# Nanobody design against an ASCH domain-containing protein

The target is an ASCH domain-containing protein from Bacillota.

Target sequence: MKLWDAPFNSIKNGSKTIEMRLNDEKRSTIKVNDVIVFTNISTGDKIKTKVDNLYKYKTFEELYNNHDKISIGYKIDETASFEDMYNYYSKEDIDKYGVVGIEVRVI

Starting nanobody (VHH), numbered sequentially along the chain: QLQLVESGGGLVQPGGSLRLSCEASGFTISRLVMGWYRQAPGKQRELVAYIEKYDDTSYADSVKGRFTISRDNAKNTVYLQMNSLRPEDTAIYYCAKLGPSLDDEGLNYWGKGTPVTVSS

Here is the predicted structure of the unmutated complex.
Amino acid sequence: MKLWDAPFNSIKNGSKTIEMRLNDEKRSTIKVNDVIVFTNISTGDKIKTKVDNLYKYKTFEELYNNHDKISIGYKIDETASFEDMYNYYSKEDIDKYGVVGIEVRVI
Amino acid sequence: QLQLVESGGGLVQPGGSLRLSCEASGFTISRLVMGWYRQAPGKQRELVAYIEKYDDTSYADSVKGRFTISRDNAKNTVYLQMNSLRPEDTAIYYCAKLGPSLDDEGLNYWGKGTPVTVSS
Repeated sequence: MKLWDAPFNSIKNGSKTIEMRLNDEKRSTIKVNDVIVFTNISTGDKIKTKVDNLYKYKTFEELYNNHDKISIGYKIDETASFEDMYNYYSKEDIDKYGVVGIEVRVI
Repeated sequence: QLQLVESGGGLVQPGGSLRLSCEASGFTISRLVMGWYRQAPGKQRELVAYIEKYDDTSYADSVKGRFTISRDNAKNTVYLQMNSLRPEDTAIYYCAKLGPSLDDEGLNYWGKGTPVTVSS
């Protein structure tokens, strides 16, 4: 899985532990204890992570309400808004698939 | 309807400069990853530069120090300032609205591209 530099480094240093996606057909196959390899797009660096938990919700608003903003990838001085996720995903797709928080830990 | 419209491409001599613009409509760019890709004939499309929310920028090694990505949130527009242009910069340049990762290309949205030719 290829990530932009900022989210890659946040996972690498352990501050971001939850990757947020639609629970689409691709993501619905992910299981606890699966290994996900992240690649930094800029540097080519790789980190190996293990899936510790999967958290399923109907909306990103529910996900945001149940998880700390740092763990989902916001900086401490940043205001978290679930509406940021509408820039990536349509309301129609969110209603269709639901959302998943994929909790990962560097191994 | 999402739309990205690139402009500012053209023919330029080596050592010259161009400023590409990408106007977005149907969405707000201010909190997104926006980027520029290029594709030369017979080559793979490559990421040239991207800008994250808080204006953190990243560049391919081949363009570092010569290209600058920026955005104007009031105009909903992303720019690529290209200086010290070389013949190997010749390509079609594409503006992109980028998803949370490159592995989710179905979430990326691409402009039509603007051609840039660098030749004497």

All structures and binding outcomes here are computational predictions, not experimental measurements.

## Gly99 to Gln

Relative to the starting design, which is the first baseline, Gly99 to Gln in CDR3 weakens the predicted interaction. The glycine backbone hydrogen-bonds to target Trp4, whereas the variant cannot be placed reliably on the target. The loop may need glycine's small size or flexibility here.

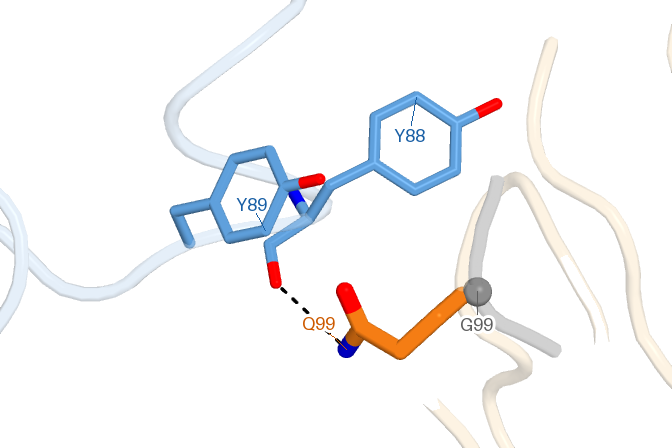
Gly99 to Gln near target Tyr88 and Tyr89, with the old side chain in gray, the new one in orange and target residues in blue. Only one of the repeated predictions is pictured each time, with dashes for its possible hydrogen bonds; the description keeps to bonds found in a majority of the models.

## Leu102 to Tyr

Of the baseline and the Leu102 to Tyr variant, the better predicted binder is the variant. This CDR3 position still lies against target Lys2, Trp4 and Ile41, and now both it and binder Asp103 form backbone-to-backbone hydrogen bonds with Lys2. Binder Tyr50 also reaches target Ile41, and binder Asp104 hydrogen-bonds to target Tyr89. The ring may help settle the loop along the target strand. Tyr102 is carried forward.

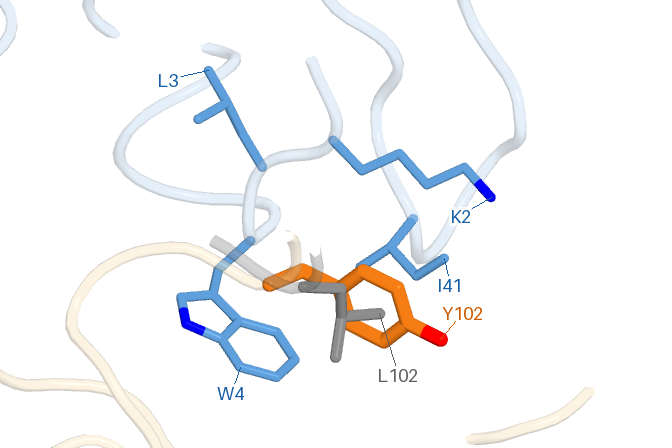
Leu102 to Tyr beside target Lys2, Leu3, Trp4 and Ile41.

## Leu32 to Trp

For the Leu32 to Trp variant, predicted affinity falls sharply. The CDR1 leucine rests on Asn87 and Tyr88 in a target helix, and with tryptophan no dependable binding arrangement emerges. The indole is possibly too bulky for this spot.

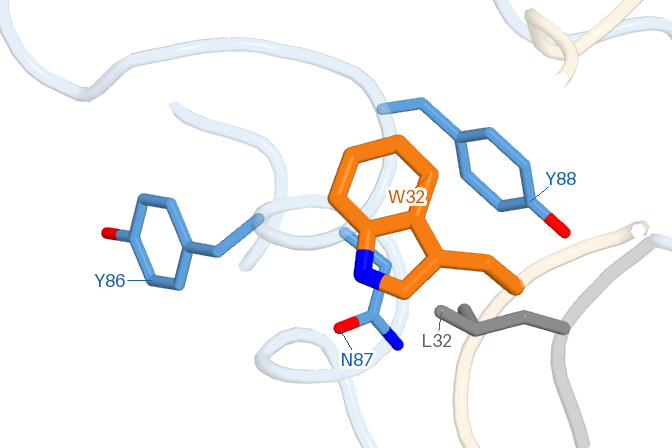
Leu32 to Trp near target Tyr86, Asn87 and Tyr88.

## Asp56 to Ser and Pro100 to Leu

In silico, Asp56 to Ser with Pro100 to Leu looks like an upgrade. In CDR2, Asp56 only grazes target Ala6, and serine makes no lasting contact. In CDR3, Leu100 keeps proline's contacts with target Tyr88 and Tyr89 and extends to Arg21 and Met85. Binder Asp103 and Asp104 give up some polar contacts. The wider nonpolar packing is a plausible cause, but neither mutation is tested alone. Both enter the baseline.

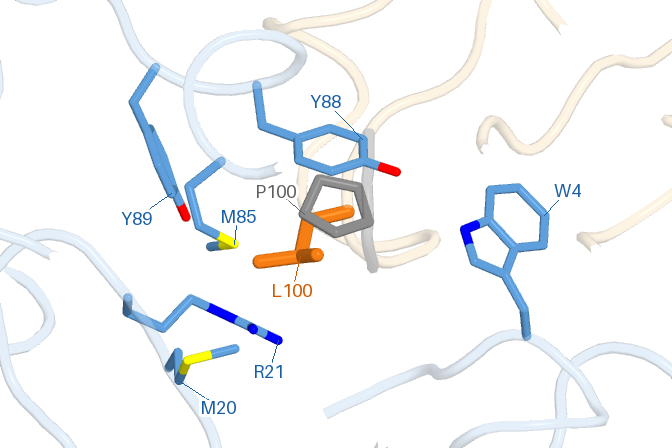
Pro100 to Leu among target Arg21, Met85, Tyr88 and Tyr89.

## Tyr54 to Asp and Tyr102 to Ile

Together, Tyr54 to Asp and Tyr102 to Ile make the modelled interaction weaker. Position 54 in CDR2 trades packing against target Lys75 and Glu78 for a salt bridge with Lys75, while binder Ile102 keeps the same partners as tyrosine. Each mutation removes an aromatic ring, and either could be responsible.

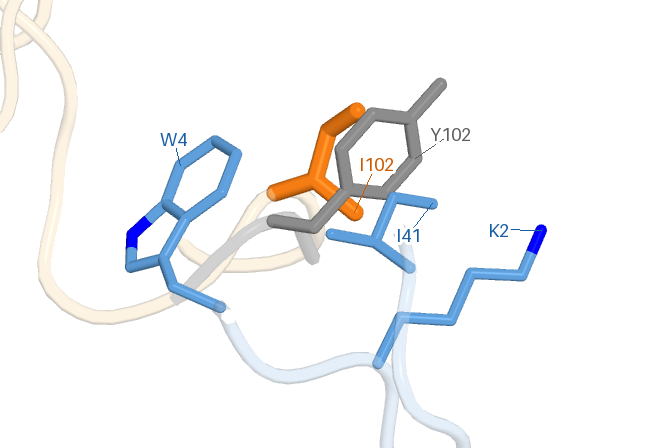
Tyr102 to Ile beside target Lys2, Trp4 and Ile41.

## Ser58 to Arg

The baseline is expected to bind better than the Ser58 to Arg variant. The CDR2 serine hydrogen-bonds to target Ser42. Arginine instead leans on target Ser42 and Asp5 and forms a salt bridge with the latter, and binder Glu52 gains contacts too. These apparent gains leave the decline unexplained.

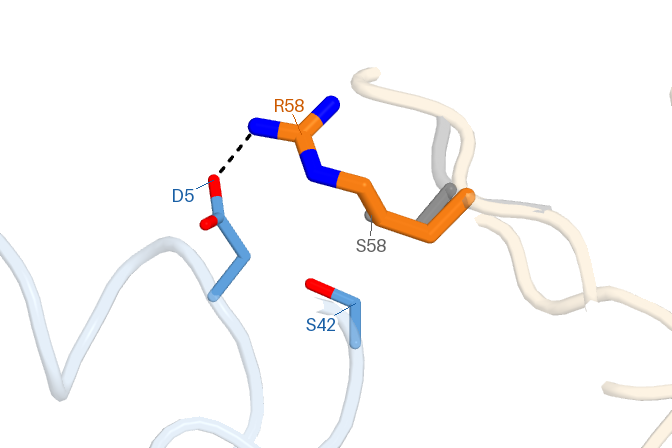
Ser58 to Arg near target Asp5 and Ser42.

## Asp103 to Met

With Asp103 to Met, computed affinity drops below the baseline. The CDR3 aspartate touches target Met1 and Lys2 and hydrogen-bonds to the Lys2 backbone, whereas methionine finds no stable partner. Binder Asp104 also loses its salt bridge to target Arg27, although binder Leu107 gains contacts with target Tyr88 and Ser90. A short polar side chain seems better suited to this strand.

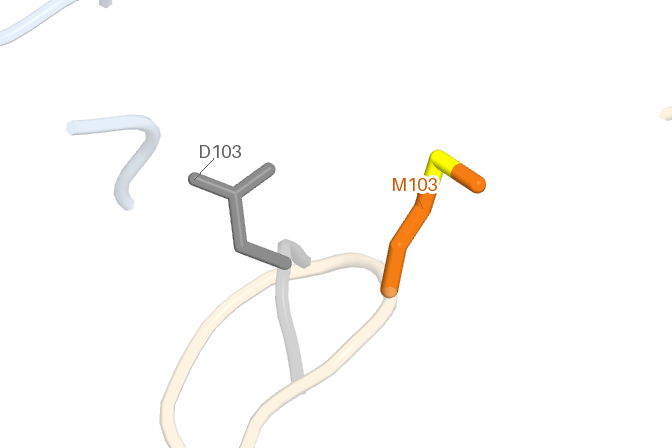
Asp103 to Met, with the old binder laid onto the new pose and no target residue near enough to draw.

## Lys53 to Gly

Checked computationally, Lys53 to Gly looks like a major downgrade. The CDR2 lysine forms a salt bridge with target Glu78, and glycine has no consistent contact with the target. Losing the charge pair probably matters, and glycine may also loosen the loop.

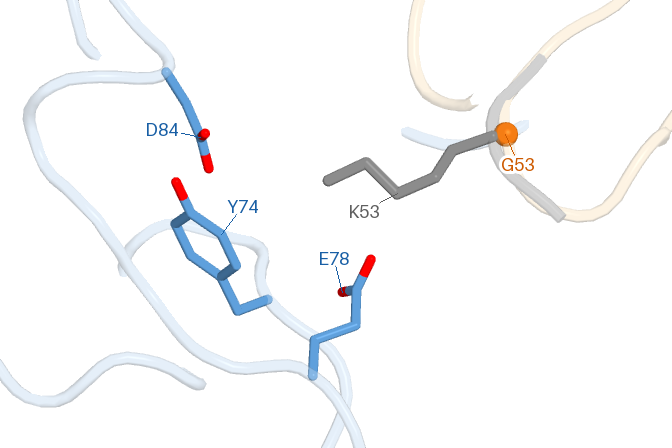
Lys53 to Gly near target Tyr74, Glu78 and Asp84.

## Glu52 to Leu and Lys97 to His

Relative to the baseline, Glu52 to Leu with Lys97 to His greatly weakens the predicted interaction. Glu52 in CDR2 hydrogen-bonds to the backbone of target Ala6, and Lys97 in CDR3 to that of target Asn87. The variant's placement is too uncertain to assign contacts. Leucine's side chain cannot hydrogen-bond and histidine has less reach than lysine, so either could contribute.

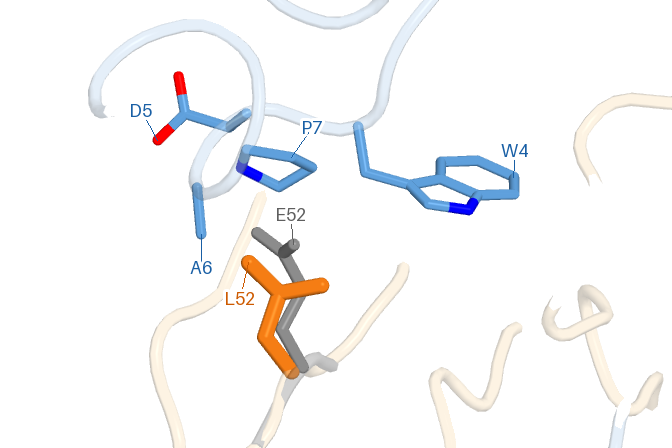
Glu52 to Leu, with the variant laid onto the earlier design's pose, near target Trp4, Asp5, Ala6 and Pro7.

## Lys53 to Glu and Tyr102 to His

Between the baseline and the variant combining Lys53 to Glu with Tyr102 to His, the baseline is by far the better predicted binder. No convincing complex emerges for the variant. Reversing the charge would set an acid opposite target Glu78, and histidine offers less nonpolar surface to target Lys2, Trp4 and Ile41. The two effects cannot be separated.

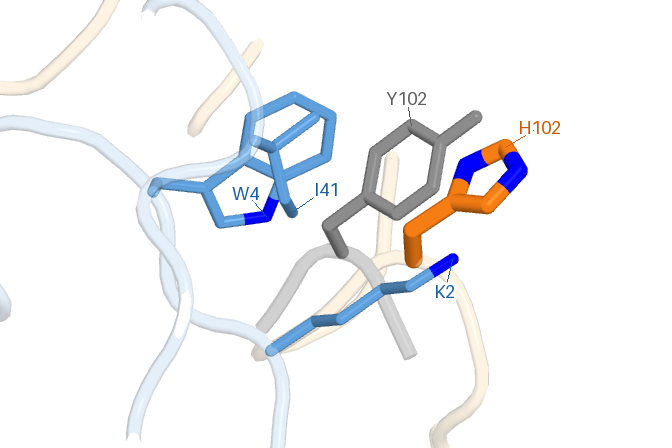
Tyr102 to His beside target Lys2, Trp4 and Ile41.

## Tyr50 to Trp

For the Tyr50 to Trp variant, predicted affinity rises substantially. This CDR2 position keeps its packing against target Trp4 and Ile41 and its hydrogen bond to Ser42, adds packing against Ser42, and gives up a bond to the Asp5 backbone. Binder Glu52 now bonds to that backbone, and both it and framework Leu47 meet target Trp4. The larger ring appears to cover this mostly nonpolar patch more fully. Trp50 joins the baseline.

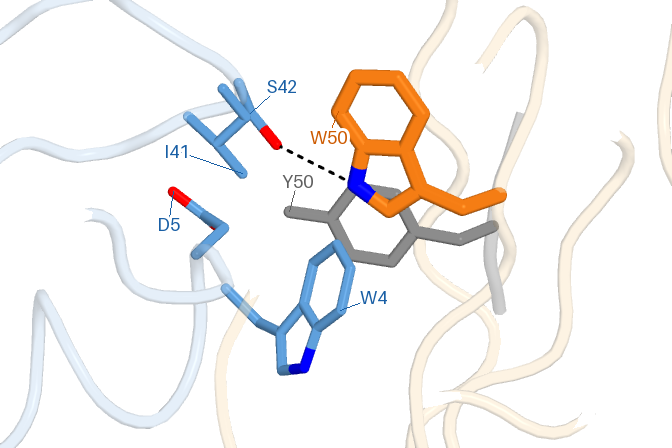
Tyr50 to Trp beside target Trp4, Asp5, Ile41 and Ser42.

## Ser101 to Trp

In silico, Ser101 to Trp looks like a large step down. The CDR3 serine touches target Leu3, while tryptophan also reaches Glu19, Met20, Arg21 and Tyr89, hydrogen-bonding to Glu19. However, binder Leu100 loses target Arg21 and Tyr89, and binder Asp104 loses its salt bridge to Arg21. The ring seems to displace useful neighbours, at a cost that a new bridge from binder Glu105 to target Arg27 does not offset.

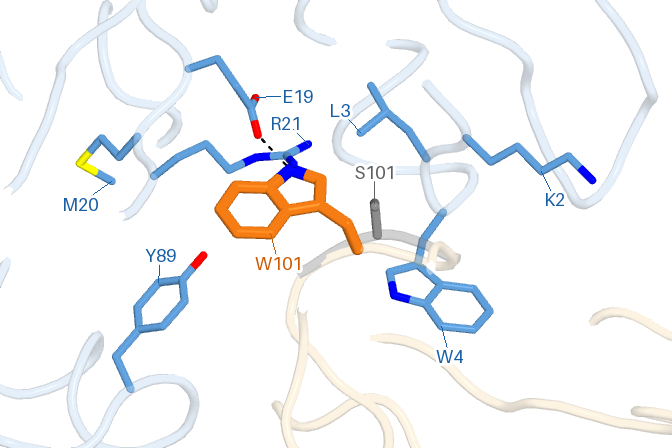
Ser101 to Trp among target Leu3, Glu19, Met20, Arg21 and Tyr89.

## Leu100 to Val

Leu100 to Val makes the computed interaction weaker than the baseline's. Valine still meets target Arg21 and Tyr88 but no longer reaches Met85 or Tyr89. Binder Ser101 and Asp104 gain hydrogen bonds to target Arg21 and Tyr89 respectively, which apparently do not make up for the shorter side chain.

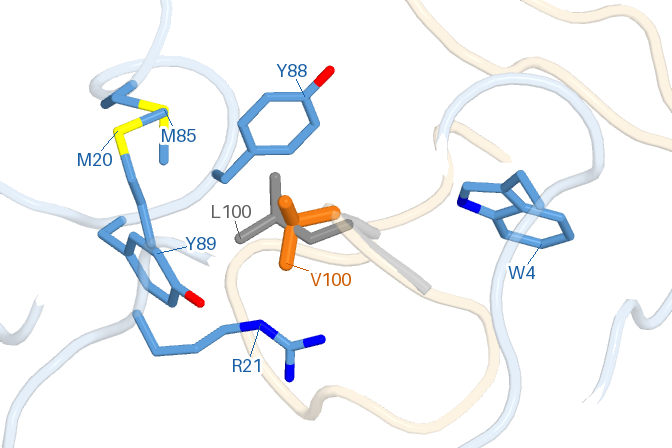
Leu100 to Val among target Arg21, Met85, Tyr88 and Tyr89.

## Trp50 to Leu

Of the baseline and the Trp50 to Leu variant, the baseline is predicted to bind far better. Leucine retains target Trp4 but loses Ile41 and Ser42, hydrogen bond included, and binder Leu47 no longer touches Trp4. A smaller aliphatic group seems unable to span the patch.

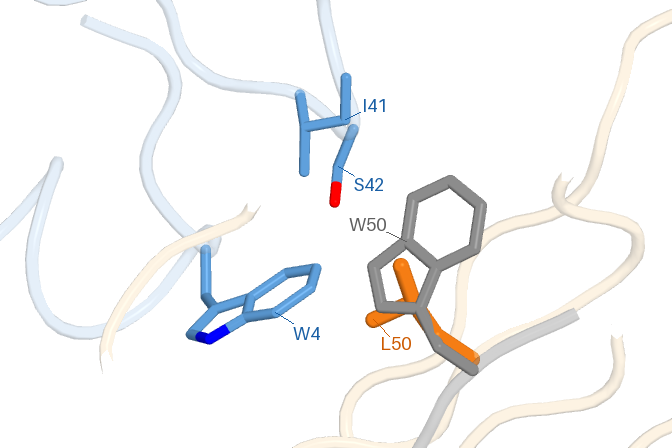
Trp50 to Leu beside target Trp4, Ile41 and Ser42.

## Trp50 to Met

With Trp50 to Met, modelled affinity falls steeply. Methionine, like leucine, contacts only target Trp4. Binder Leu47 again loses that residue, and binder Ser101 parts from target Leu3. Hydrophobic character alone appears insufficient at position 50, where the variants point to a broad aromatic face.

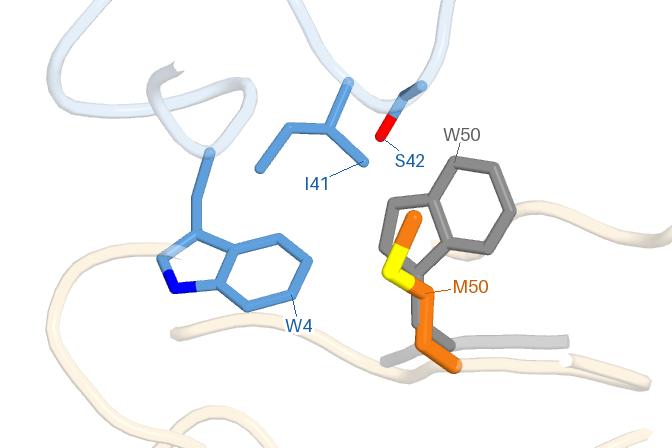
Trp50 to Met beside target Trp4, Ile41 and Ser42.

## Leu32 to Lys and Ser58 to Thr

Checked computationally, Leu32 to Lys with Ser58 to Thr looks like a downgrade. Lys32 still rests on target Asn87, and Thr58 keeps the hydrogen bond to target Ser42 while adding packing there. Nearby, binder Arg31 loses its salt bridge to target Asp84, and binder Trp50 its hydrogen bond to Ser42. These indirect losses may explain the result, though neither mutation is isolated.

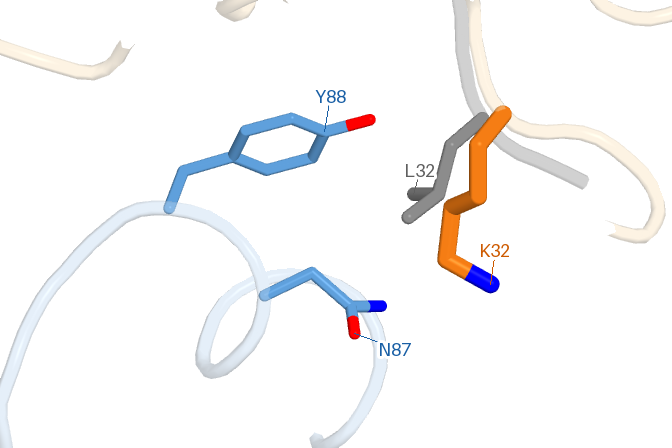
Leu32 to Lys near target Asn87 and Tyr88.

## Leu100 to Gln

Relative to the baseline, Leu100 to Gln weakens predicted binding. Glutamine stays against target Tyr88 and hydrogen-bonds to Tyr89 and the Met20 backbone, but gives up leucine's packing with Arg21, Met85 and Tyr89. As with valine, added hydrogen bonds seem a poor exchange for filling this site with nonpolar surface.

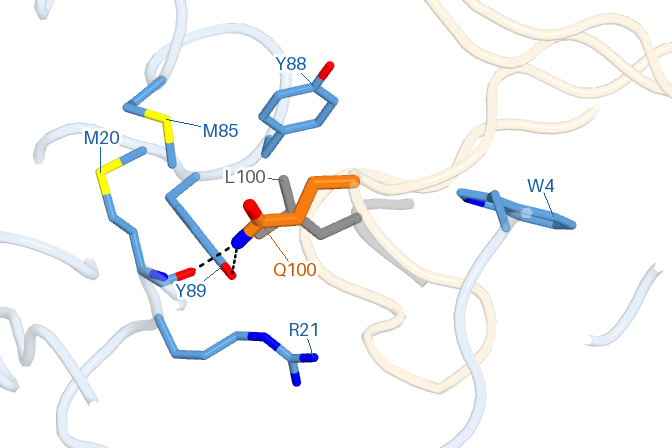
Leu100 to Gln among target Met20, Arg21, Met85, Tyr88 and Tyr89.

## Glu52 to Gln

Between the baseline and the Glu52 to Gln variant, the baseline is expected to be much the better binder. Glutamine removes a like-charge pairing with target Asp5 and still touches it, but loses the packing against target Trp4 and the hydrogen bonds to the Asp5 and Ala6 backbone. The carboxylate probably accepts bonds from backbone amides at the start of this helix, a benefit that would outweigh the repulsion.

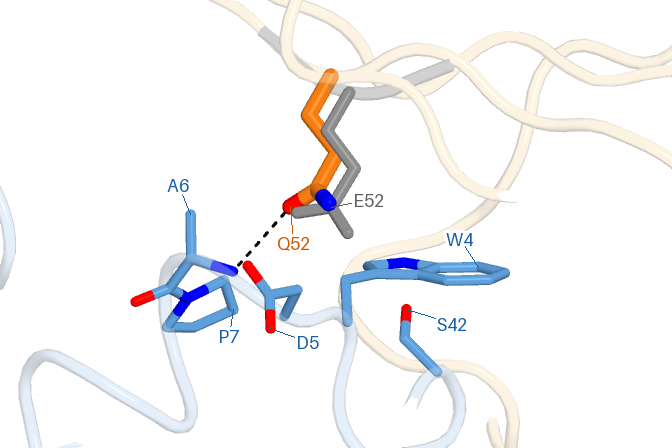
Glu52 to Gln near target Trp4, Asp5, Ala6 and Pro7.

## Final design

The best design carries Tyr50 to Trp, Asp56 to Ser, Pro100 to Leu and Leu102 to Tyr. It is predicted to bind far better than the starting nanobody, and its interface is modelled with confidence.

Final sequence: QLQLVESGGGLVQPGGSLRLSCEASGFTISRLVMGWYRQAPGKQRELVAWIEKYDSTSYADSVKGRFTISRDNAKNTVYLQMNSLRPEDTAIYYCAKLGLSYDDEGLNYWGKGTPVTVSS

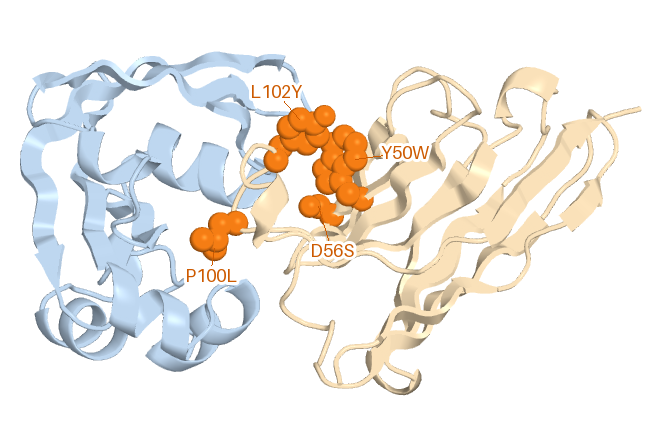
The whole final complex, with the target in pale blue, the binder in pale orange and side chains that differ from the start as orange spheres.

## What this target wants from a binder

The predictions favor enclosing target Trp4 and Ile41 with large aromatics: tryptophan at binder position 50 and tyrosine at 102. Binder Val33, Leu47, Leu98 and the Gly99 backbone complete the surroundings of Trp4. At the patch formed by target Arg21, Met85, Tyr88 and Tyr89, leucine at binder position 100 does better than shorter valine or polar glutamine.

Around this packing, the predictions favor keeping binder Glu52 and Asp103 for hydrogen bonds to the target backbone, and a positive Lys53 opposite target Glu78. The best design also pairs binder Arg31 with target Asp84 and binder Asp104 with target Arg21 and Arg27, although neither position is mutated.

The predictions argue against leucine or methionine at binder position 50, removing the charge at 52, 53 or 103, and adding bulk in the form of Trp32, Arg58, Gln99 or Trp101. Extra contacts alone do not ensure better predicted binding, so each mutation is best judged together with what its neighbours gain or lose.